Nanobody side chains at the surface of a RelE/StbE toxin

The target was an addiction module toxin of the RelE/StbE family, from Actinomycetes. Its site was a mostly helical surface, where hydrophobic side chains lay between a basic patch and an acidic one.

Target sequence: MKIIFDTQFQADLRRLLRENPSIKHELEDLIDSIYEFEEVPESYNPHQLSHPRGMYSGYWELHLQEGKFDVILIYNYRYNIPVIRFVRIGSHNNLFHNGHR

Starting nanobody: QVQLVESGGGVVQPGRSLRLSCAASGFTSGRGYMGWYRQAPGKQRELVASINLGSGSTNYADSVKGRFTISRDNSKNTMYLQMNSLKPEDTAVYYCARALAGFDLADEDFLYWGQGTQVTVSS

All structures and binding outcomes described here were computed, not measured. Numbering runs sequentially along each chain, without an antibody scheme. Toxin residues are labelled as the target's, and all others belong to the nanobody.

At the start, CDR3 supplied most of the interface, lying across the target from F5 to I31. CDR1 reached target D32 and Y35, and framework residue V2 rested on target H25. Each design was made by swapping residues in the parent, meaning the best design so far, and was compared with it.

The first design combined S29T in CDR1 with F110S in CDR3 and ranked far lower. S29 had only grazed target D32, whereas F110 had nestled among target Q10, L13, R14 and L17. No reliable pose emerged. Losing the large hydrophobic ring was the likelier cause, although the swaps were not separated.

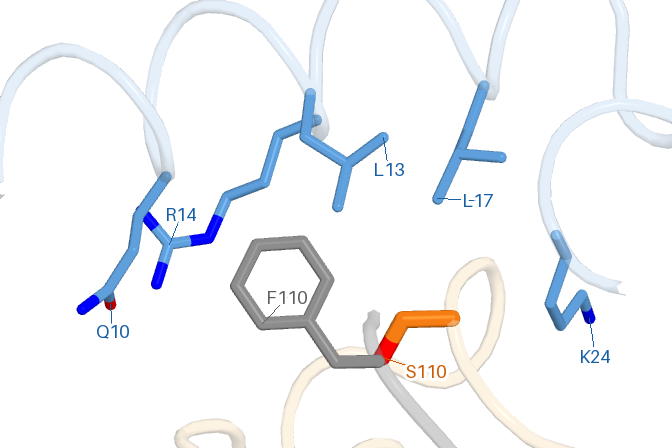
F110S beside target Q10, L13, R14 and L17, with the old side chain gray, the new one orange and target residues blue. Dashes in these pictures mark polar contacts in a single prediction; the discussion ignores those that don't recur across predictions.

With R31I in CDR1 and Y112K in CDR3, predicted affinity was far lower. R31 had leaned on target Y35, while Y112 had covered target K24, H25 and E28 and hydrogen-bonded to that lysine's backbone. The variant could not be placed confidently. Replacing a ring with a positive charge beside target K24 may have been costly.

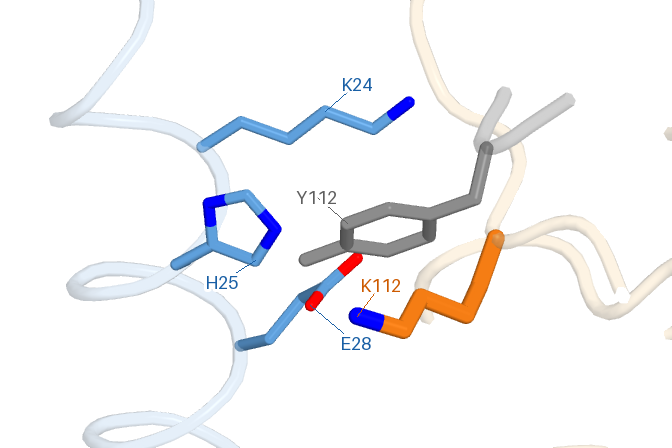
Y112K near target K24, H25 and E28.

The CDR3 pair D109Q and F110L ranked lower. Q109 gave up the aspartate's salt bridge to target R14 and gained a backbone hydrogen bond with target K24, while D107 settled against target R14. Of the phenylalanine's partners, L110 kept only target L13, suggesting that leucine was too small to span the patch.

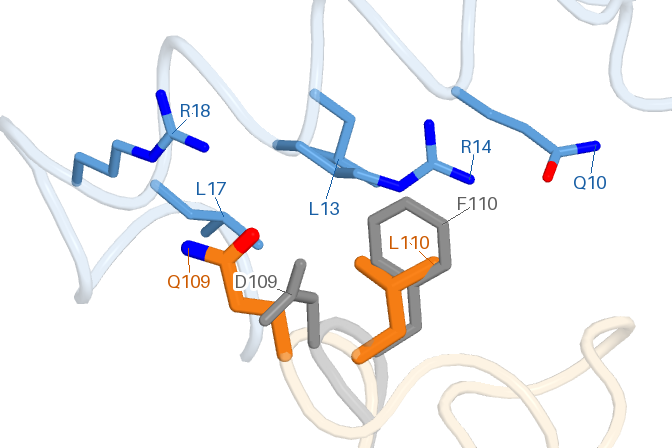
F110L and D109Q with target Q10, L13, R14, L17 and R18.

G30N in CDR1 and D109I in CDR3 gave higher predicted affinity, and this design became the parent. Position 30 had no stable contact before or after. I109 exchanged the salt bridge for packing against target R14 and L17 and a backbone hydrogen bond with target K24. D107 also gained packing on target R14. With D107 already pairing that arginine's charge, a hydrophobic neighbour plausibly offered more than another acid.

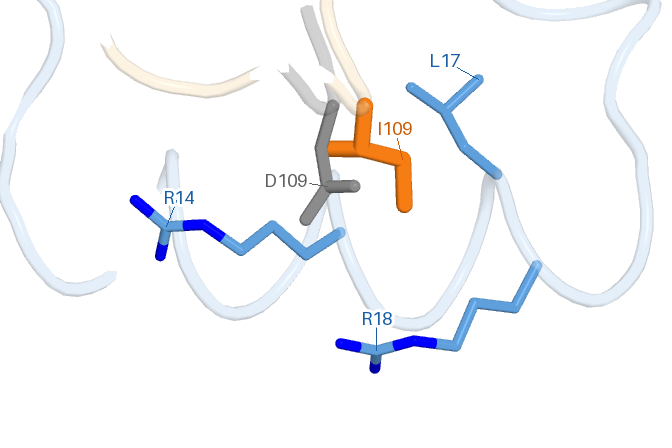
D109I beside target R14, L17 and R18.

A design carrying R31K in CDR1 and G102L in CDR3 ranked far lower. In the parent, R31 had formed a salt bridge with target D32 and touched target Y35, and G102 had brushed target F5. There was no trustworthy new pose. Lysine kept the charge, so crowding or loop strain from replacing glycine was a reasonable suspicion.

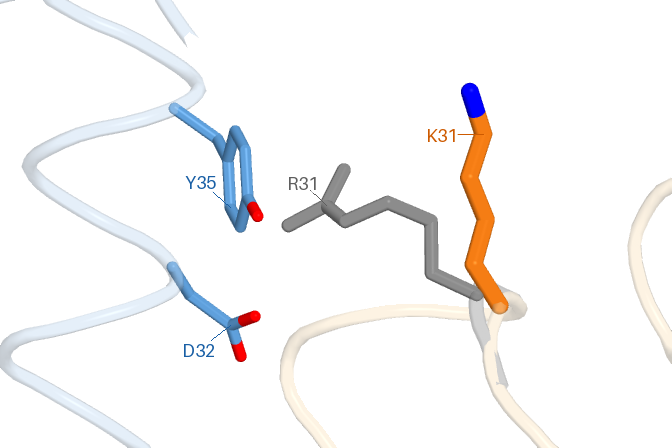
R31K laid onto the parent's pose, near target D32 and Y35.

Predicted affinity was far lower for F103N with F110Y, both in CDR3. F103 had lain against target F5 and Q10, next to the patch under F110. Both swaps made hydrophobic side chains more polar, which may explain why no convincing complex was found.

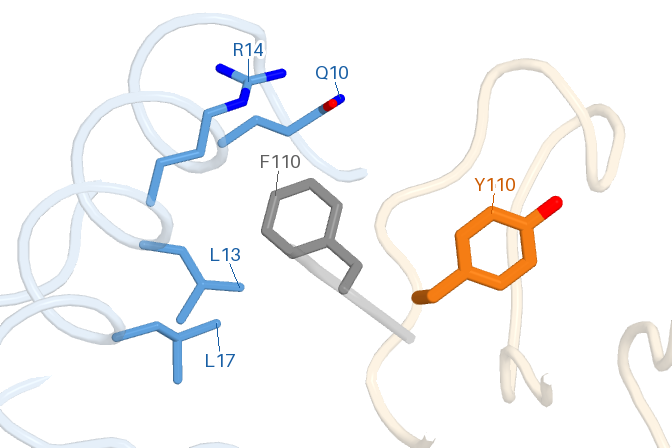
F110Y overlaid on the parent's pose, with target Q10, L13, R14 and L17.

Next came L100V and D107E in CDR3, which ranked far lower. L100 had contacted target K24, L27 and E28, and D107 had paired with target R14. The new binding geometry was uncertain. Each swap kept its chemical class but changed length, so reach may have mattered at either position.

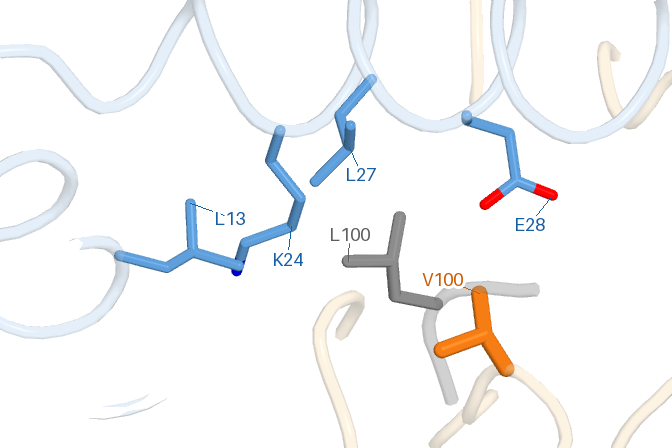
L100V placed on the parent's pose, among target L13, K24, L27 and E28.

F110Y alone ranked lower. Tyrosine still covered target L13, R14 and L17, but a hydrogen bond to the backbone of target Q10 replaced the packing there, and D107 lost its packing on target R14. Burying a hydroxyl means stripping away its water, a cost the new bond apparently did not repay. The milder drop also implied that F103N had added to the earlier loss.

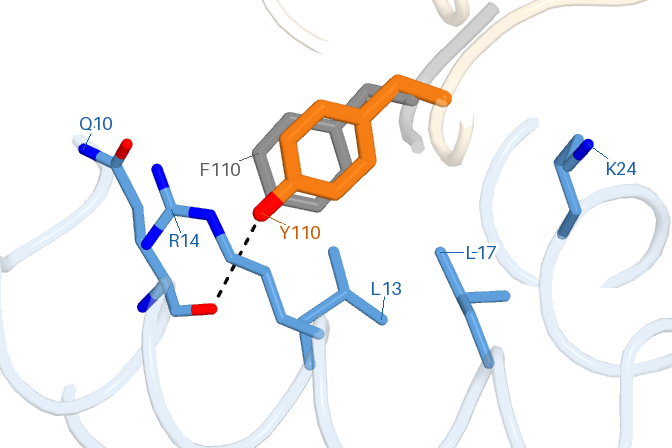
F110Y with target Q10, L13, R14, L17 and K24.

Swapping in Y33Q in CDR1 and A101P in CDR3 gave higher predicted affinity, and both were carried forward. Neither residue at position 33 held a steady contact. Proline, which has no backbone NH, lost alanine's hydrogen bond to target E28 but fitted against target E28 and I31. Y112 also gained packing on target E28. The benefit could have come from this fit or indirectly from Q33.

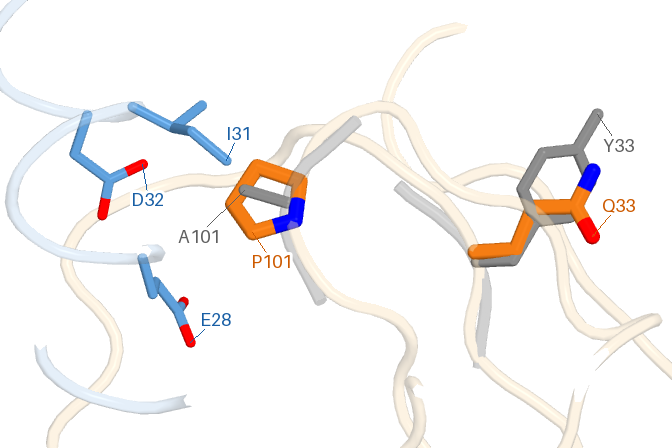
A101P and Y33Q, shown with target E28, I31 and D32.

The CDR3 swaps L100I and P101R left the ranking about the same, so the parent stayed. I100 touched target K24 and E28 as leucine had. R101 kept proline's contacts and added a backbone hydrogen bond to target E28, a salt bridge to target D32 and packing on target Y35. Meanwhile R31 lost target Y35, so the new arginine may partly have taken over an existing role.

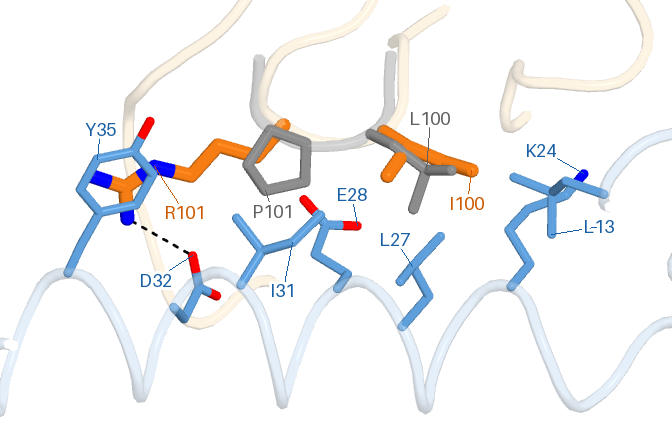
P101R and L100I near target K24, E28, I31, D32 and Y35.

T28W in CDR1 together with F103W in CDR3 ranked far lower. W28 lost threonine's hydrogen bond to target D32 and found no lasting partner. W103 spread beyond target F5 and Q10 to target F9 and L13, but F110 lost target Q10 and D107 lost packing on target R14. Although Q1 reached target H25 and R98 paired with target E28, the added bulk seemed to disturb more useful contacts.

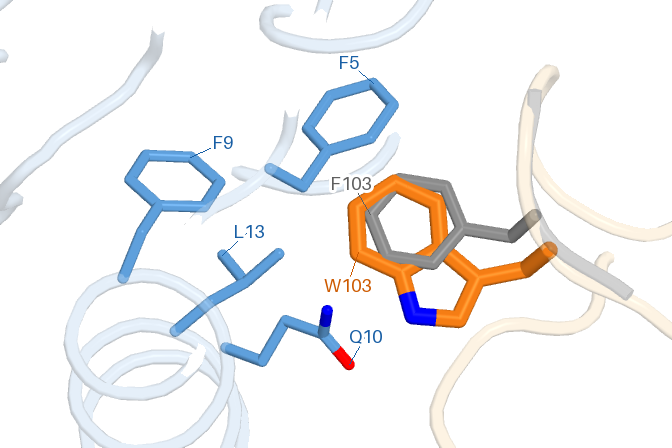
F103W beside target F5, F9, Q10 and L13.

For the single swap R98K, at the base of CDR3, predicted affinity was higher, making this the new parent. Arginine had scarcely met target E28, whereas lysine formed a salt bridge with it. The nanobody's N-terminus also engaged: Q1 touched target H25, and V2 gained a backbone hydrogen bond to target H25 and packing on target E28. Since the charge was unchanged, the smaller cationic group probably fitted better.

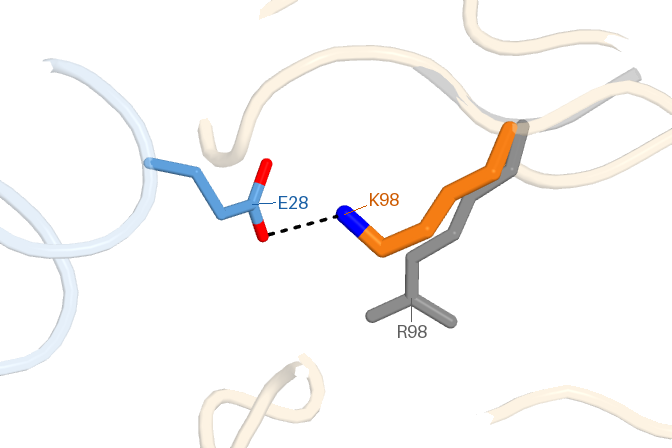
R98K and target E28.

The design with K98H and Y112E, both in CDR3, ranked far lower. H98 lost the salt bridge to target E28. E112 stayed against target K24 and H25 and hydrogen-bonded to the histidine, but lost tyrosine's bonds to target K24 and E28. F103 gained target L13, while the T28 and S29 backbones let go of target D32. Removing a positive charge and adding a negative one likely suited this acidic region poorly.

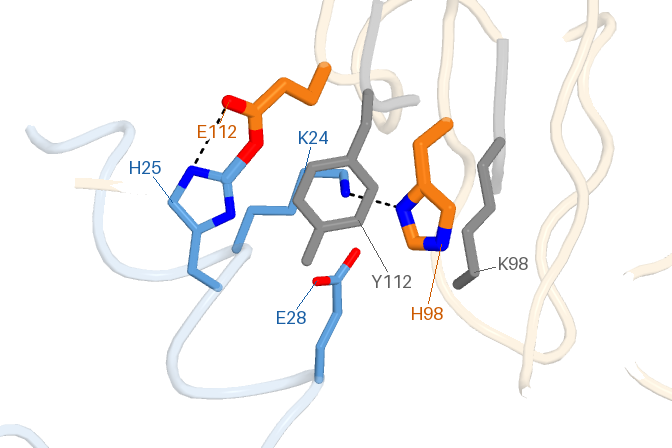
Y112E and K98H near target K24, H25 and E28.

Pairing P101R with F110L in CDR3 made predicted affinity far lower. R101 again reached target E28, I31, D32 and Y35, and L110 again held only target L13. V2 and F27 also slipped off target E28. Because R101 had appeared in an evenly ranked design and L110 in a lower one, suspicion fell mainly on the missing ring.

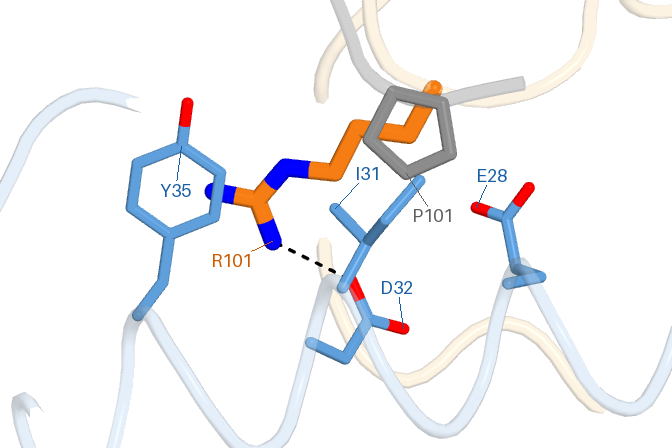
P101R with target E28, I31, D32 and Y35.

F27L in CDR1 plus G102S in CDR3 ranked far lower. F27 had rested on target E28, which leucine hardly reached. S102 gained packing on target F5 and a hydrogen bond to target Y35, but V2 lost its hold on target H25 and E28, and T28 its backbone bond to target D32. A local gain apparently could not offset loosening elsewhere.

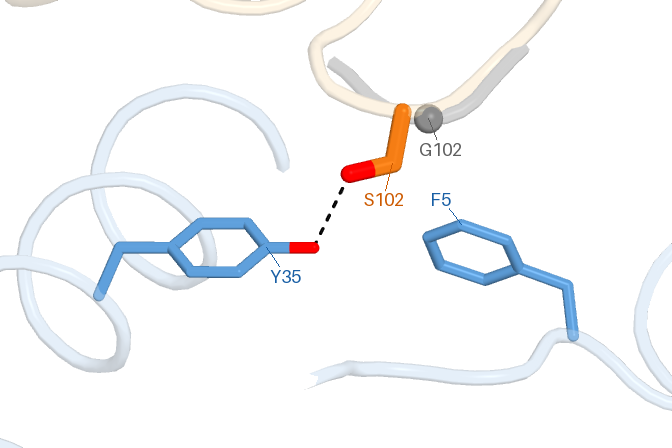
G102S beside target F5 and Y35.

Predicted affinity was essentially unchanged with T28R in CDR1 and Y112T in CDR3, and neither was kept. R28 retained the backbone bond to target D32, adding a hydrogen bond to target S33 and a salt bridge to target E36. T112 gave up tyrosine's broad contacts and only skimmed target K24, while V2, S29 and F110 also lost contacts. A gain and a loss may have cancelled.

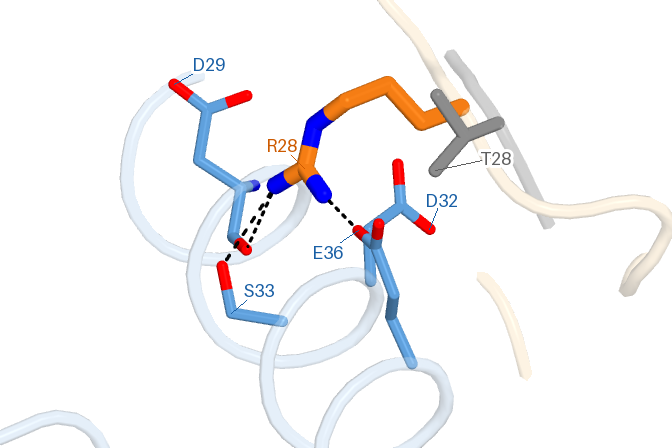
T28R near target D29, D32, S33 and E36.

The combination of K98N and L111W in CDR3 ranked far lower. K98 had paired with target E28, and L111 had bonded to target K24 through its backbone. No dependable pose was obtained. Neutral asparagine could not preserve a salt bridge, and tryptophan may have been too bulky.

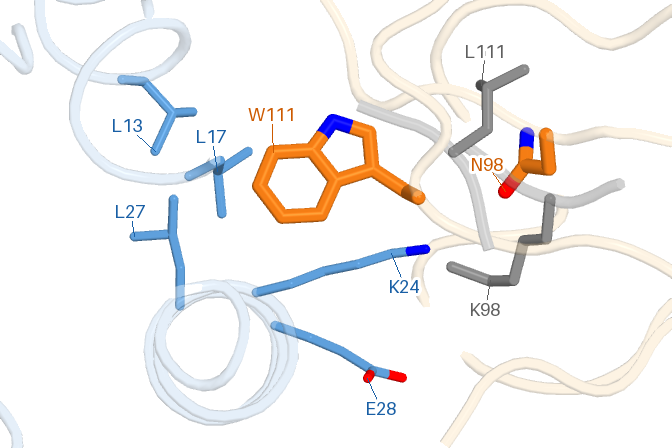
L111W and K98N with target L13, L17, K24, L27 and E28.

S29V in CDR1 and I109Q in CDR3 produced far lower predicted affinity. V29 lost the backbone bond to target D32, and T28 lost a hydrogen bond to the same residue. Q109 touched and hydrogen-bonded to target R14 but gave up isoleucine's contacts with target L17, R18 and K24. Either loop could have accounted for the drop.

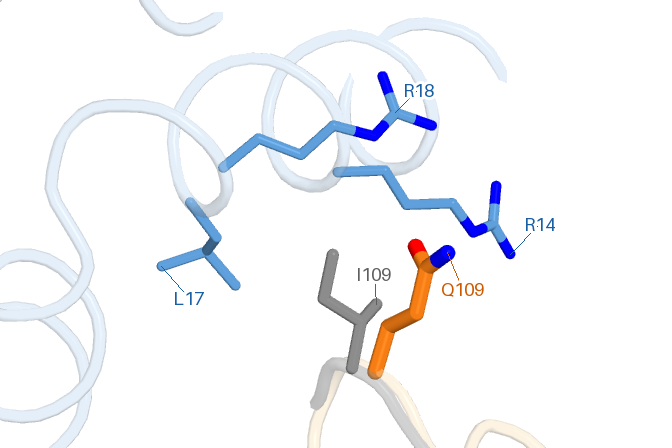
I109Q beside target R14, L17 and R18.

With P101A and Y112F in CDR3, the design ranked higher and became the parent. Alanine restored the backbone hydrogen bond to target E28 and still touched target I31. F112 covered target K24, H25 and E28 without tyrosine's hydrogen bonds, suggesting that the ring was the useful part. L100 regained target L27, while T28 lost a hydrogen bond to target D32. Neither swap was tested alone, so the credit could not be divided.

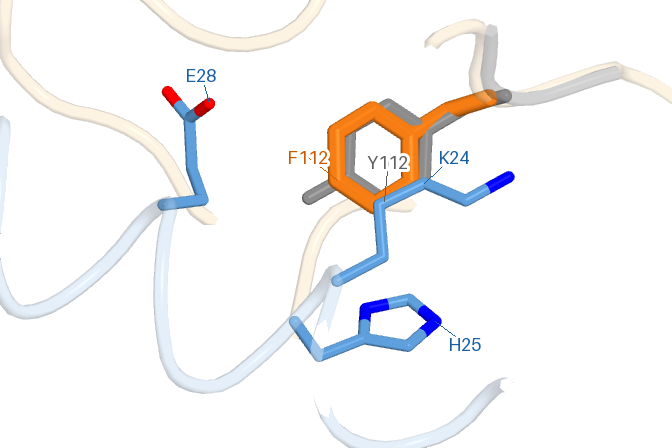
Y112F near target K24, H25 and E28.

That design was the best overall and ranked far higher than the start, with a confidently predicted interface. It carried G30N, Y33Q, R98K, D109I and Y112F, position 101 having returned to alanine.

Final nanobody: QVQLVESGGGVVQPGRSLRLSCAASGFTSNRGQMGWYRQAPGKQRELVASINLGSGSTNYADSVKGRFTISRDNSKNTMYLQMNSLKPEDTAVYYCAKALAGFDLADEIFLFWGQGTQVTVSS

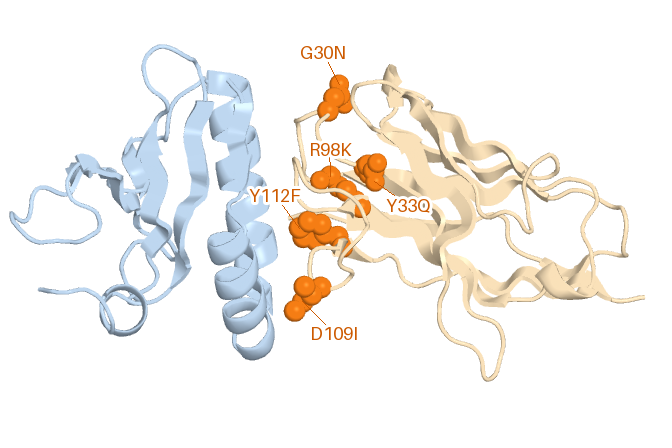
The whole final complex, with the target pale blue, the nanobody pale orange and side chains that differ from the start as orange spheres.

Against this target, the predictions favored a CDR3 built around phenylalanine at 110, covering target Q10, L13, R14 and L17. Every design with serine, leucine or tyrosine there ranked lower. Around it they favored F103 against target F5 and Q10, an aspartate at 107 to pair with target R14, and a hydrophobic isoleucine at 109 against target R14 and L17.

Near target E28, the preferred arrangement had lysine at 98 for the salt bridge, leucine or perhaps isoleucine at 100, and aromatic rings at 27 and 112. Position 101 was more permissive. Backbone hydrogen bonds completed the modelled interface, from 109 and 111 to target K24 and from 28 and 29 to target D32.

The predictions disfavored charged residues at 112, loss of the positive charge at 98, replacement of G102, and tryptophan at 28, 103 or 111. Those warnings came from paired swaps, so they were less certain than the separately tested preferences for lysine over arginine at 98 and phenylalanine over tyrosine at 110.